Side chains at the interface of a DNA methyltransferase minibinder

The target is methylated-DNA--protein-cysteine methyltransferase: MDEFENEPTKEQKIWQVVAAIPPGNVASYGQVAAMAGLGRQARFVGQALGKLPAGHSIPWHRVLRSNGQIAFPEGTETRQLQTEKLRLEGVEVNKGKVSMKRFQWQP

The starting design is an 83-residue minibinder: NEEEALAESNPEEYLRQLFARDYPSDDEYLTAARRAMDRVIDNPRGRRALARHGPAAVERVRRRGAFLDASILEDTIEELAAQ

Predicted starting complex, target first:
Amino acid sequence: MDEFENEPTKEQKIWQVVAAIPPGNVASYGQVAAMAGLGRQARFVGQALGKLPAGHSIPWHRVLRSNGQIAFPEGTETRQLQTEKLRLEGVEVNKGKVSMKRFQWQP
Amino acid sequence: NEEEALAESNPEEYLRQLFARDYPSDDEYLTAARRAMDRVIDNPRGRRALARHGPAAVERVRRRGAFLDASILEDTIEELAAQ
Repeated sequence: MDEFENEPTKEQKIWQVVAAIPPGNVASYGQVAAMAGLGRQARFVGQALGKLPAGHSIPWHRVLRSNGQIAFPEGTETRQLQTEKLRLEGVEVNKGKVSMKRFQWQP
Repeated sequence: NEEEALAESNPEEYLRQLFARDYPSDDEYLTAARRAMDRVIDNPRGRRALARHGPAAVERVRRRGAFLDASILEDTIEELAAQ
């Protein structure tokens, strides 16, 4: 029996990829887009993560820029929350930046 | 069409015109910007034009308060320019 009666939406594909990022690892918006089958359309990743329902368990905090920079502005609550969540997982964050060499997910 | 012809013959002017255009929404601007980048990225002149004109597009989006969108656009431009 085919459990997939409908094709996953772009959002569902993105959420599935992000959900697979292990604790202590990070991925770039472009990496997530490529793995979700969206080519280099990283804007859809930002949109999909902005539509996460309340009570979700999707680790949006593990997604950041390809240079390791947290995408949210300095001083915002969202940037602080992302930083705190990453640090709880053992990811070093210095002035909003993460070492992609050390922490980028390599699945 | 005229956009494809301009992108091929003069990618710098193509990007300048596209990024200066008014759009109904930031999503439509970002969609057009992505399509424009895809059209010019395989051409060395296009990659240089993107590096030159892309930052102004990023700043326009940032000034409108769409900070995440601006950051993601900047990421894409930087990745493409490094090829």

The site spans helices and loops of the target. Y29, A42, G46, L49, A71, F72 and P73 offer surfaces to pack against, S66 offers hydrogen bonds, and R40, R43 and R65 supply positive charge. The binder meets it mainly through helix 5, with helix 3 alongside.

Every structure and outcome here comes from computation, and none from measurement. Each variant is made from the best design so far, the incumbent, and compared with it.

1. Are T31D and E78D together likely to harm binding? No, they are predicted to help, and both enter the incumbent. Binder position 31 has no steady target contact before or after, and the shorter acid at 78 keeps its salt bridge to target R65. Elsewhere, binder D38 settles against target R43, binder R34 no longer holds its like charge near that arginine, and some packing on target S66 is lost. Better charge matching may explain the gain, but neither substitution can take sole credit.

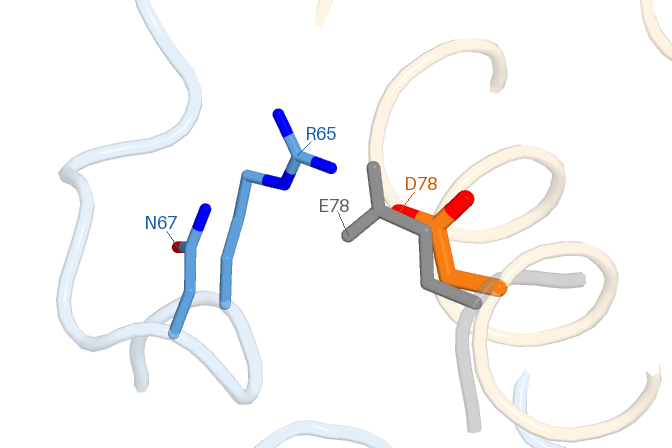
E78D beside target R65 and N67, with the old side chain gray, the new one orange and target residues blue. Only one of the repeated predictions is pictured each time, with dashes for its possible hydrogen bonds; some don't hold up in repeat predictions, and the text doesn't count them.

2. Suppose D75S is swapped in: is that an upgrade? No, it is a large predicted downgrade. Binder D75 rests against target R65, forms a salt bridge with it and hydrogen-bonds to the backbone of target S66. The variant has no reliable bound pose, plausibly because a short, neutral serine cannot do all those jobs.

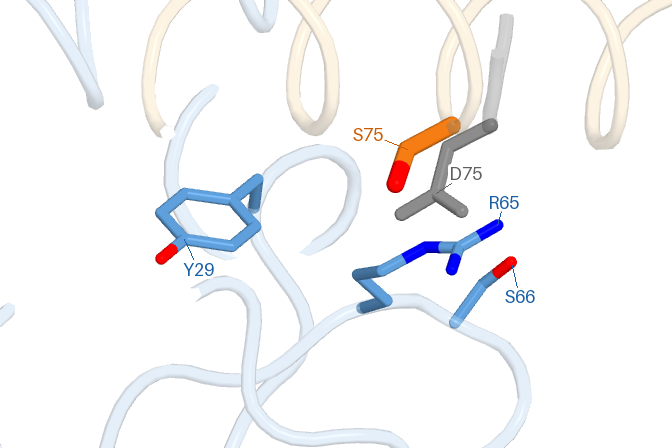
D75S with target Y29, R65 and S66.

3. What happens to binding with D38A? It is predicted to decrease. Binder D38, on helix 3, lies against target R43 and pairs with its charge. Alanine has no carboxylate to offer, which is the likely cost, although the variant cannot be placed confidently on the target.

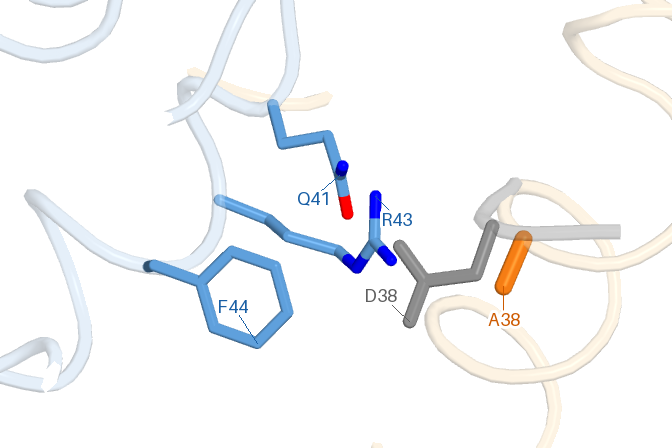
D38A near target Q41, R43 and F44.

4. Is D38S likely to be harmful? Yes, modelled binding is weaker, and the pose is again uncertain. Serine is polar but cannot replace the salt bridge to target R43. Taken with alanine, this suggests that the incumbent benefits from the negative charge itself.

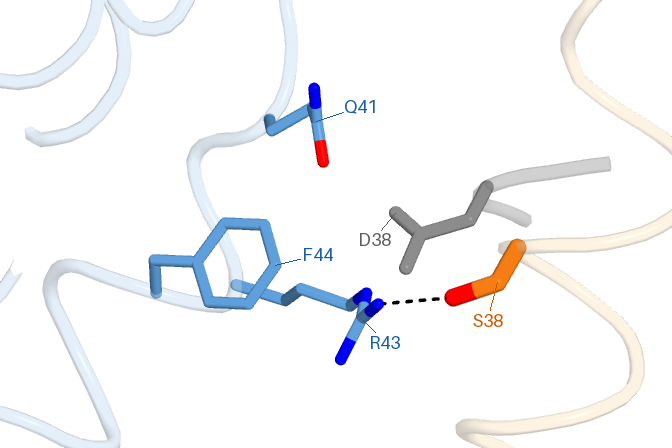
D38S near target Q41, R43 and F44.

5. Would swapping in F67D and D75E be an upgrade? No, the computed result is far worse, with no trustworthy pose. Binder F67 normally lays its ring against target F72 and P73, a nonpolar patch that should suit aspartate poorly. D75E also lengthens the acid facing target R65 and S66, and this variant cannot separate the two effects.

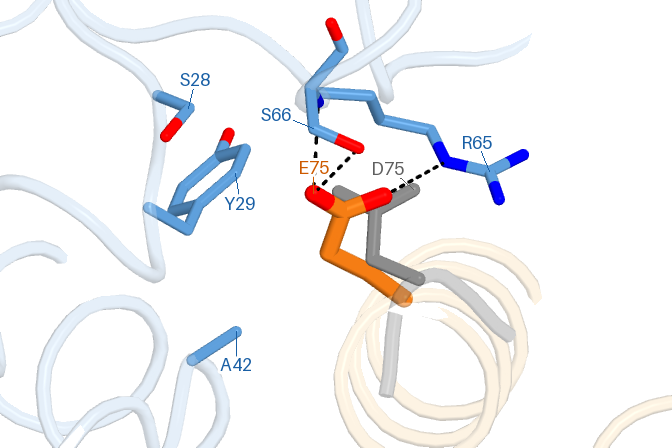
The D75E substitution of this pair, with target Y29, R65 and S66.

6. What does introducing S71Y do to binding? Predicted binding falls sharply. Binder S71 tucks against target R65 and A71 and hydrogen-bonds to the latter's backbone. No dependable pose emerges with tyrosine, whose ring is probably too big for a spot where helix 5 runs so close to the target.

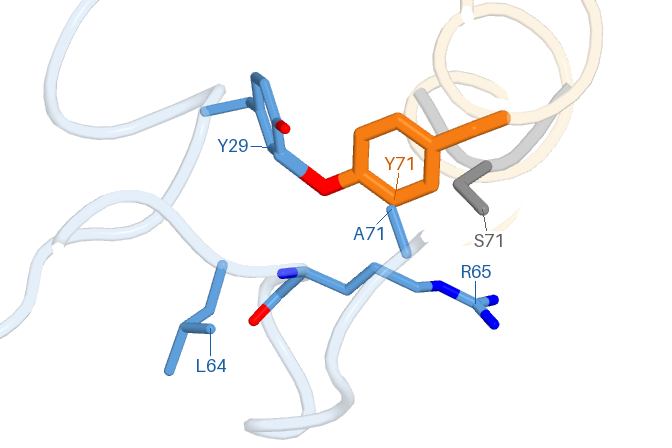
S71Y among target Y29, L64, R65 and A71.

7. Is I72M likely to hurt? Yes, binding is expected to weaken. Binder I72 sits on target Y29 and A42. Methionine is also hydrophobic, but longer, unbranched and more flexible, so it may fit this surface less snugly. Its own contacts are too uncertain to read.

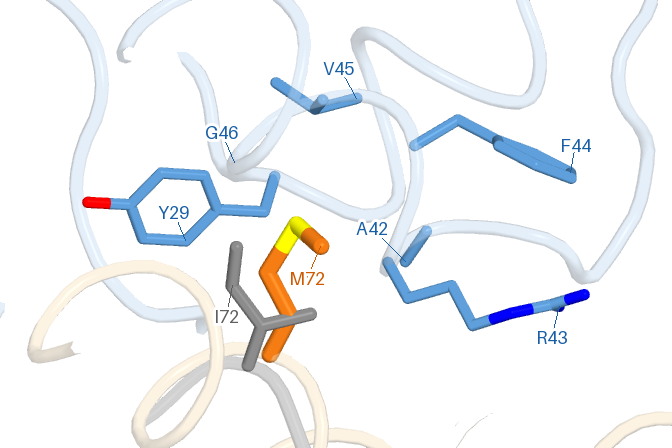
I72M with target Y29, A42, R43 and G46.

8. Suppose D75E goes in alone: is that an improvement? No, it is a predicted downgrade. Glutamate keeps the salt bridge to target R65 and the hydrogen bond to the target S66 backbone, and even adds contact with S66, while binder I72 gains target R43 and G46. However, binder position 75 stops packing against R65, and binder D38 stops packing against R43. These mixed changes do not clearly explain the loss, though the longer acid may shift how the binder sits.

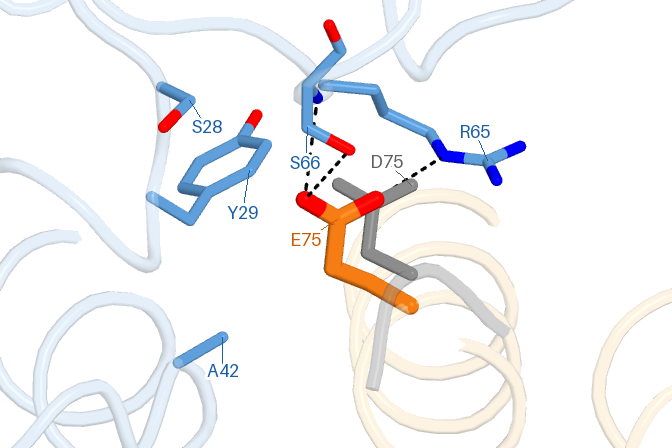
D75E with target Y29, A42, R65 and S66.

9. What happens when D75P and D78K are introduced together? Computed binding drops steeply, and no convincing pose remains. Both binder aspartates form salt bridges with target R65. Proline removes one acid and may distort helix 5, while lysine brings positive charge toward the arginine. Either could be damaging.

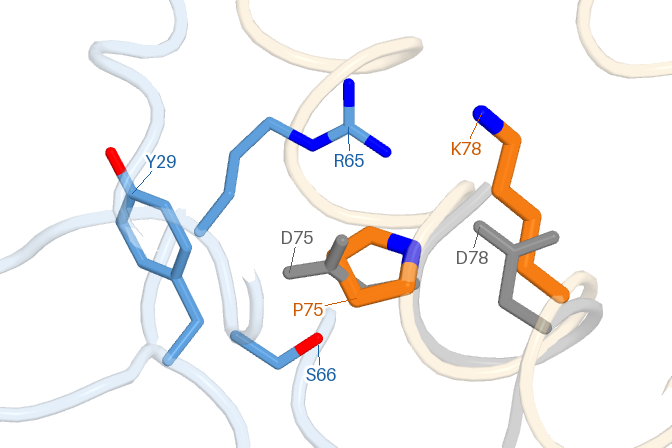
D75P and D78K laid onto the earlier design's pose, with target Y29, R65 and S66.

10. Are I41M and D75I likely to be harmful? Yes, severely so in the prediction, which leaves the complex unresolved. Binder I41, on helix 3, leans on target R40, and the effect of methionine there is not isolated. Isoleucine at 75 can neither pair with target R65 nor offer a side-chain hydrogen bond to target S66, making it the likelier culprit.

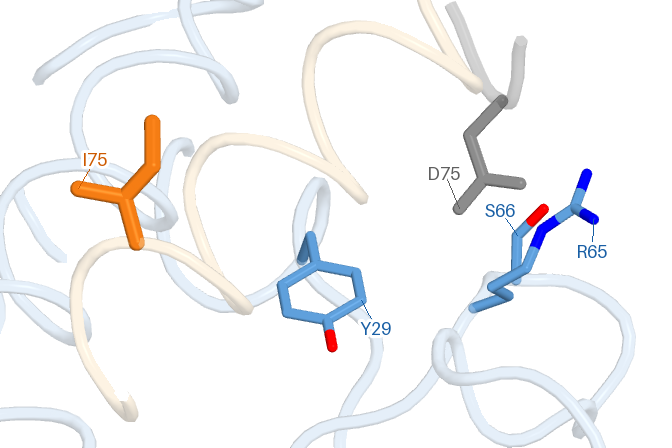
D75I laid onto the earlier design's pose, with target Y29, R65 and S66.

11. Suppose L68Y and S71A are swapped in: is that an upgrade? Yes, a predicted upgrade, and both join the incumbent. Binder Y68 keeps leucine's contacts with target Y29, G46 and F72 and also reaches L49. Binder A71 gives up serine's hydrogen bond but still nestles against target R65 and A71. Nearby, binder I72 gains target R43, binder D75 engages target S66 more fully, and binder R62 no longer sits close to target R65. A large ring beside a small residue may seat the helix better, though the credit belongs to the pair.

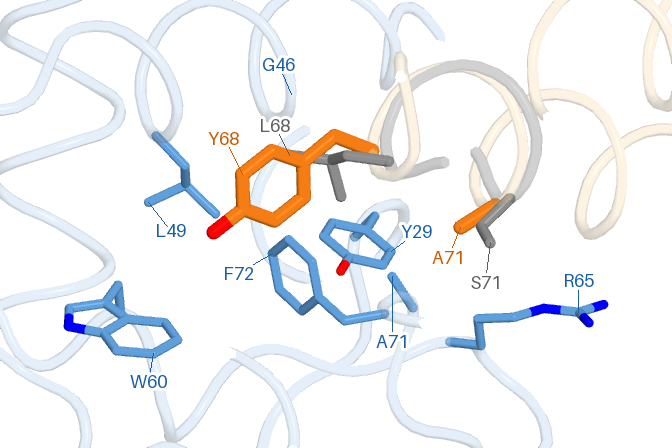
L68Y and S71A with target Y29, G46, L49, R65, A71 and F72.

12. How does binding respond to F67G? It is predicted to decrease greatly, with no clear bound arrangement. Glycine removes the binder ring that covers target F72 and P73. It is also a poor helix former, so lost packing and a looser helix 5 may both contribute.

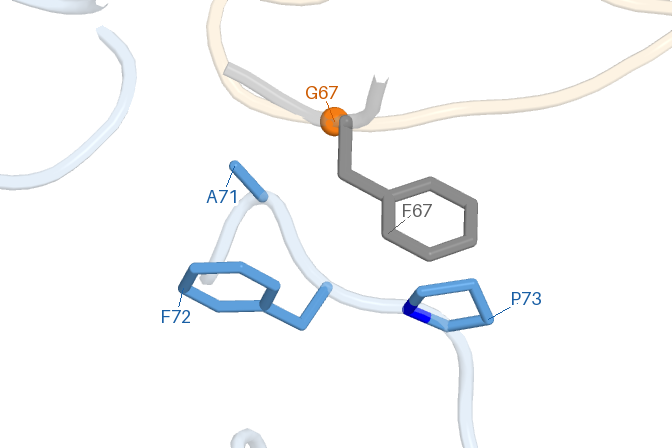
F67G beside target A71, F72 and P73.

13. Is I72V likely to harm binding? No, it is predicted to be about neutral, and the incumbent keeps I72. Valine touches the same target residues, Y29, A42 and R43, while binder A71 picks up contact with Y29. Set beside the methionine result, this suggests that a compact, beta-branched shape suits the position.

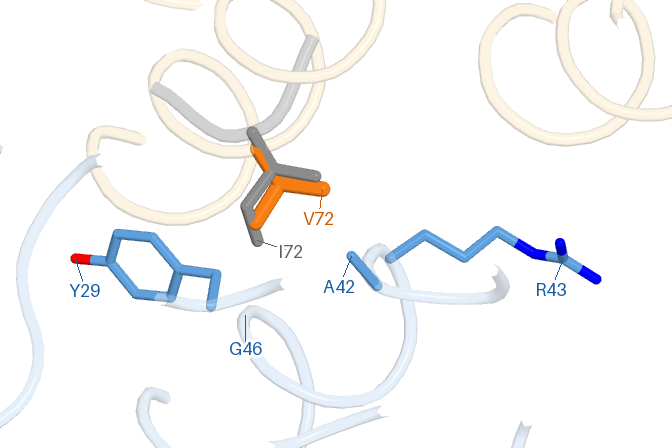
I72V with target Y29, A42, R43 and G46.

14. Would swapping in R34E be an upgrade? Yes, a large one by the computation, and it is carried forward. Binder R34 lies against target R43 and Q47, with a backbone hydrogen bond to R43. Glutamate trades these for a salt bridge to R43. Binder D31 now pairs with that arginine too and binder L30 packs against it, while the bridge from binder D38 disappears. Reversing the charge appears to give R43 a more welcoming stretch of helix 3.

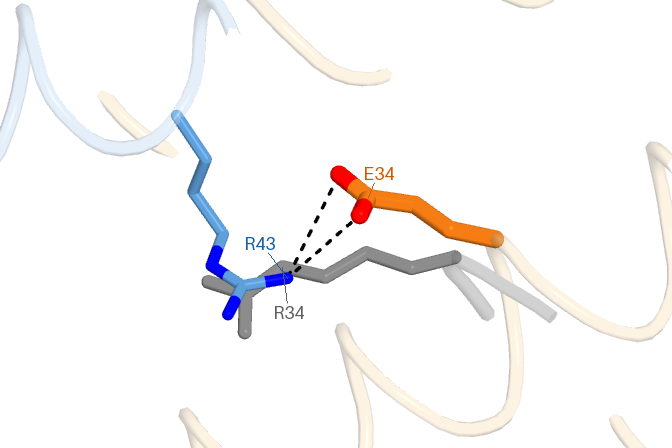
R34E beside target R43, with the old binder laid onto the new pose.

15. What happens to binding with A7S and F67G? The modelled binding is much weaker. Binder position 7, on helix 1, has no steady target contact in either form. Binder G67 loses target F72 and P73 and only grazes target A71. New contacts appear elsewhere, including a salt bridge from binder D27 to target R43, but binder Y68 loses target L49 and binder D78 loses its bridge to target R65. Given its earlier result alone, F67G is the probable cause.

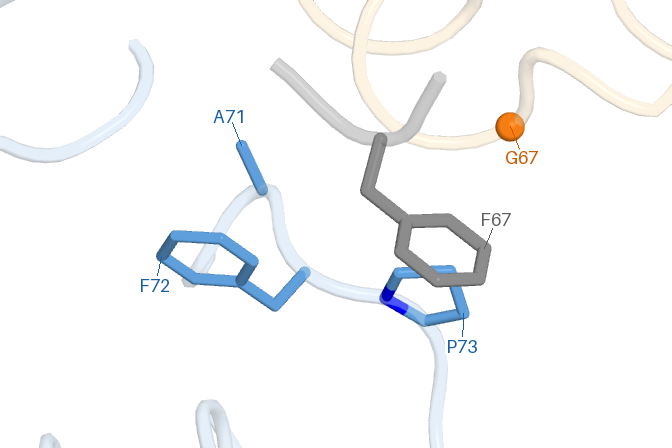
The F67G substitution of this pair, with target A71, F72 and P73.

16. Are A20G and Y68L likely to be harmful? Yes, predicted binding declines. Binder L68 holds target Y29 and G46 but misses L49 and F72. Binder F67 also slips off target F72, and binder E74 and D78 each give up an interaction with target R65. This fits a benefit from the larger tyrosine, although glycine at binder position 20, which has no steady target contact, could also destabilize helix 2.

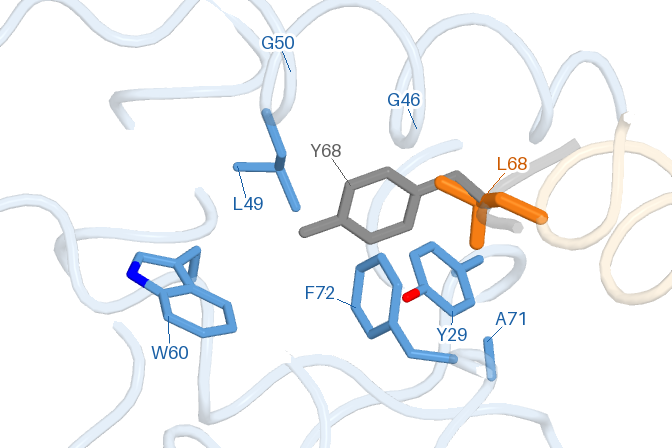
Y68L with target Y29, G46, L49 and F72.

17. Suppose D69Y and A71Q go in together: is that an upgrade? No, it is a major predicted downgrade, without a credible pose. Binder D69 only brushes target R43, whereas binder A71 fits closely against target R65 and A71. Glutamine may crowd that space, as tyrosine seemed to, but D69Y could share the blame.

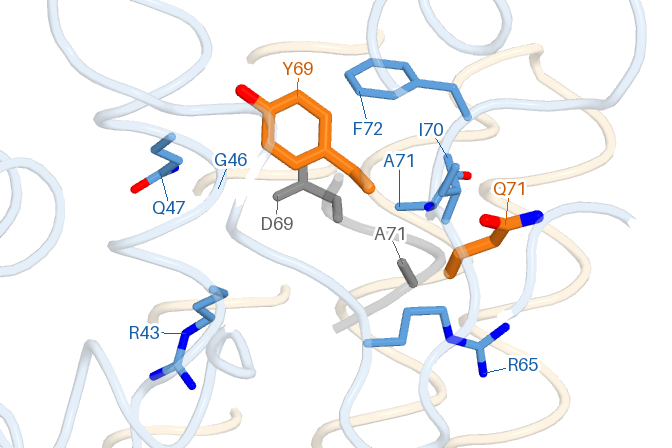
A71Q and D69Y with target R43, Q47, R65 and A71.

The best design overall carries T31D, R34E, L68Y, S71A and E78D. It ranks far above the start in predicted binding, and its interface is modelled with confidence.

Its sequence is: NEEEALAESNPEEYLRQLFARDYPSDDEYLDAAERAMDRVIDNPRGRRALARHGPAAVERVRRRGAFYDAAILEDTIDELAAQ

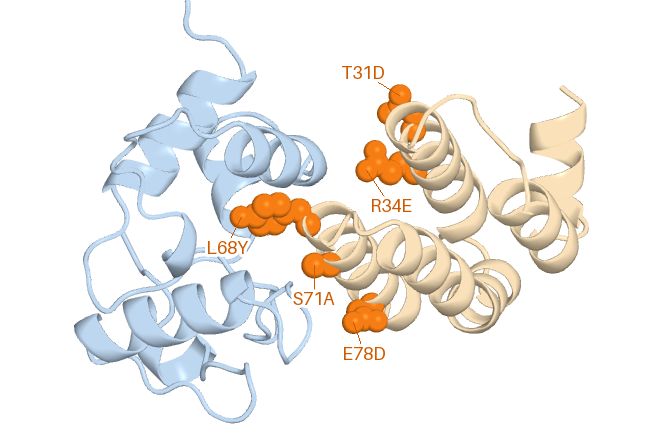
The whole final complex, with the target pale blue, the binder pale orange and side chains that differ from the start as orange spheres.

What does this target want from a binder? The predictions favor acids facing its arginines. On binder helix 3, E34 and D31 pair with target R43, supported by packing from binder L30, and the charge reversal at 34 is the clearest single gain. On helix 5, binder E74, D75 and D78 gather around target R65, while binder E79 pairs with target R40. Position 75, which also hydrogen-bonds to target S66, does best with aspartate among the residues tried, and even glutamate falls short.

The predictions also favor closely matched nonpolar shapes along binder helix 5. That means a ring at 67 over target F72 and P73, probably tyrosine at 68 reaching toward target L49, a small residue at 71, and isoleucine or valine at 72 against target Y29 and A42. They argue against positive charge facing the arginines, removing an acid that pairs with one, glycine at 67, bulk at 71 and methionine at 72.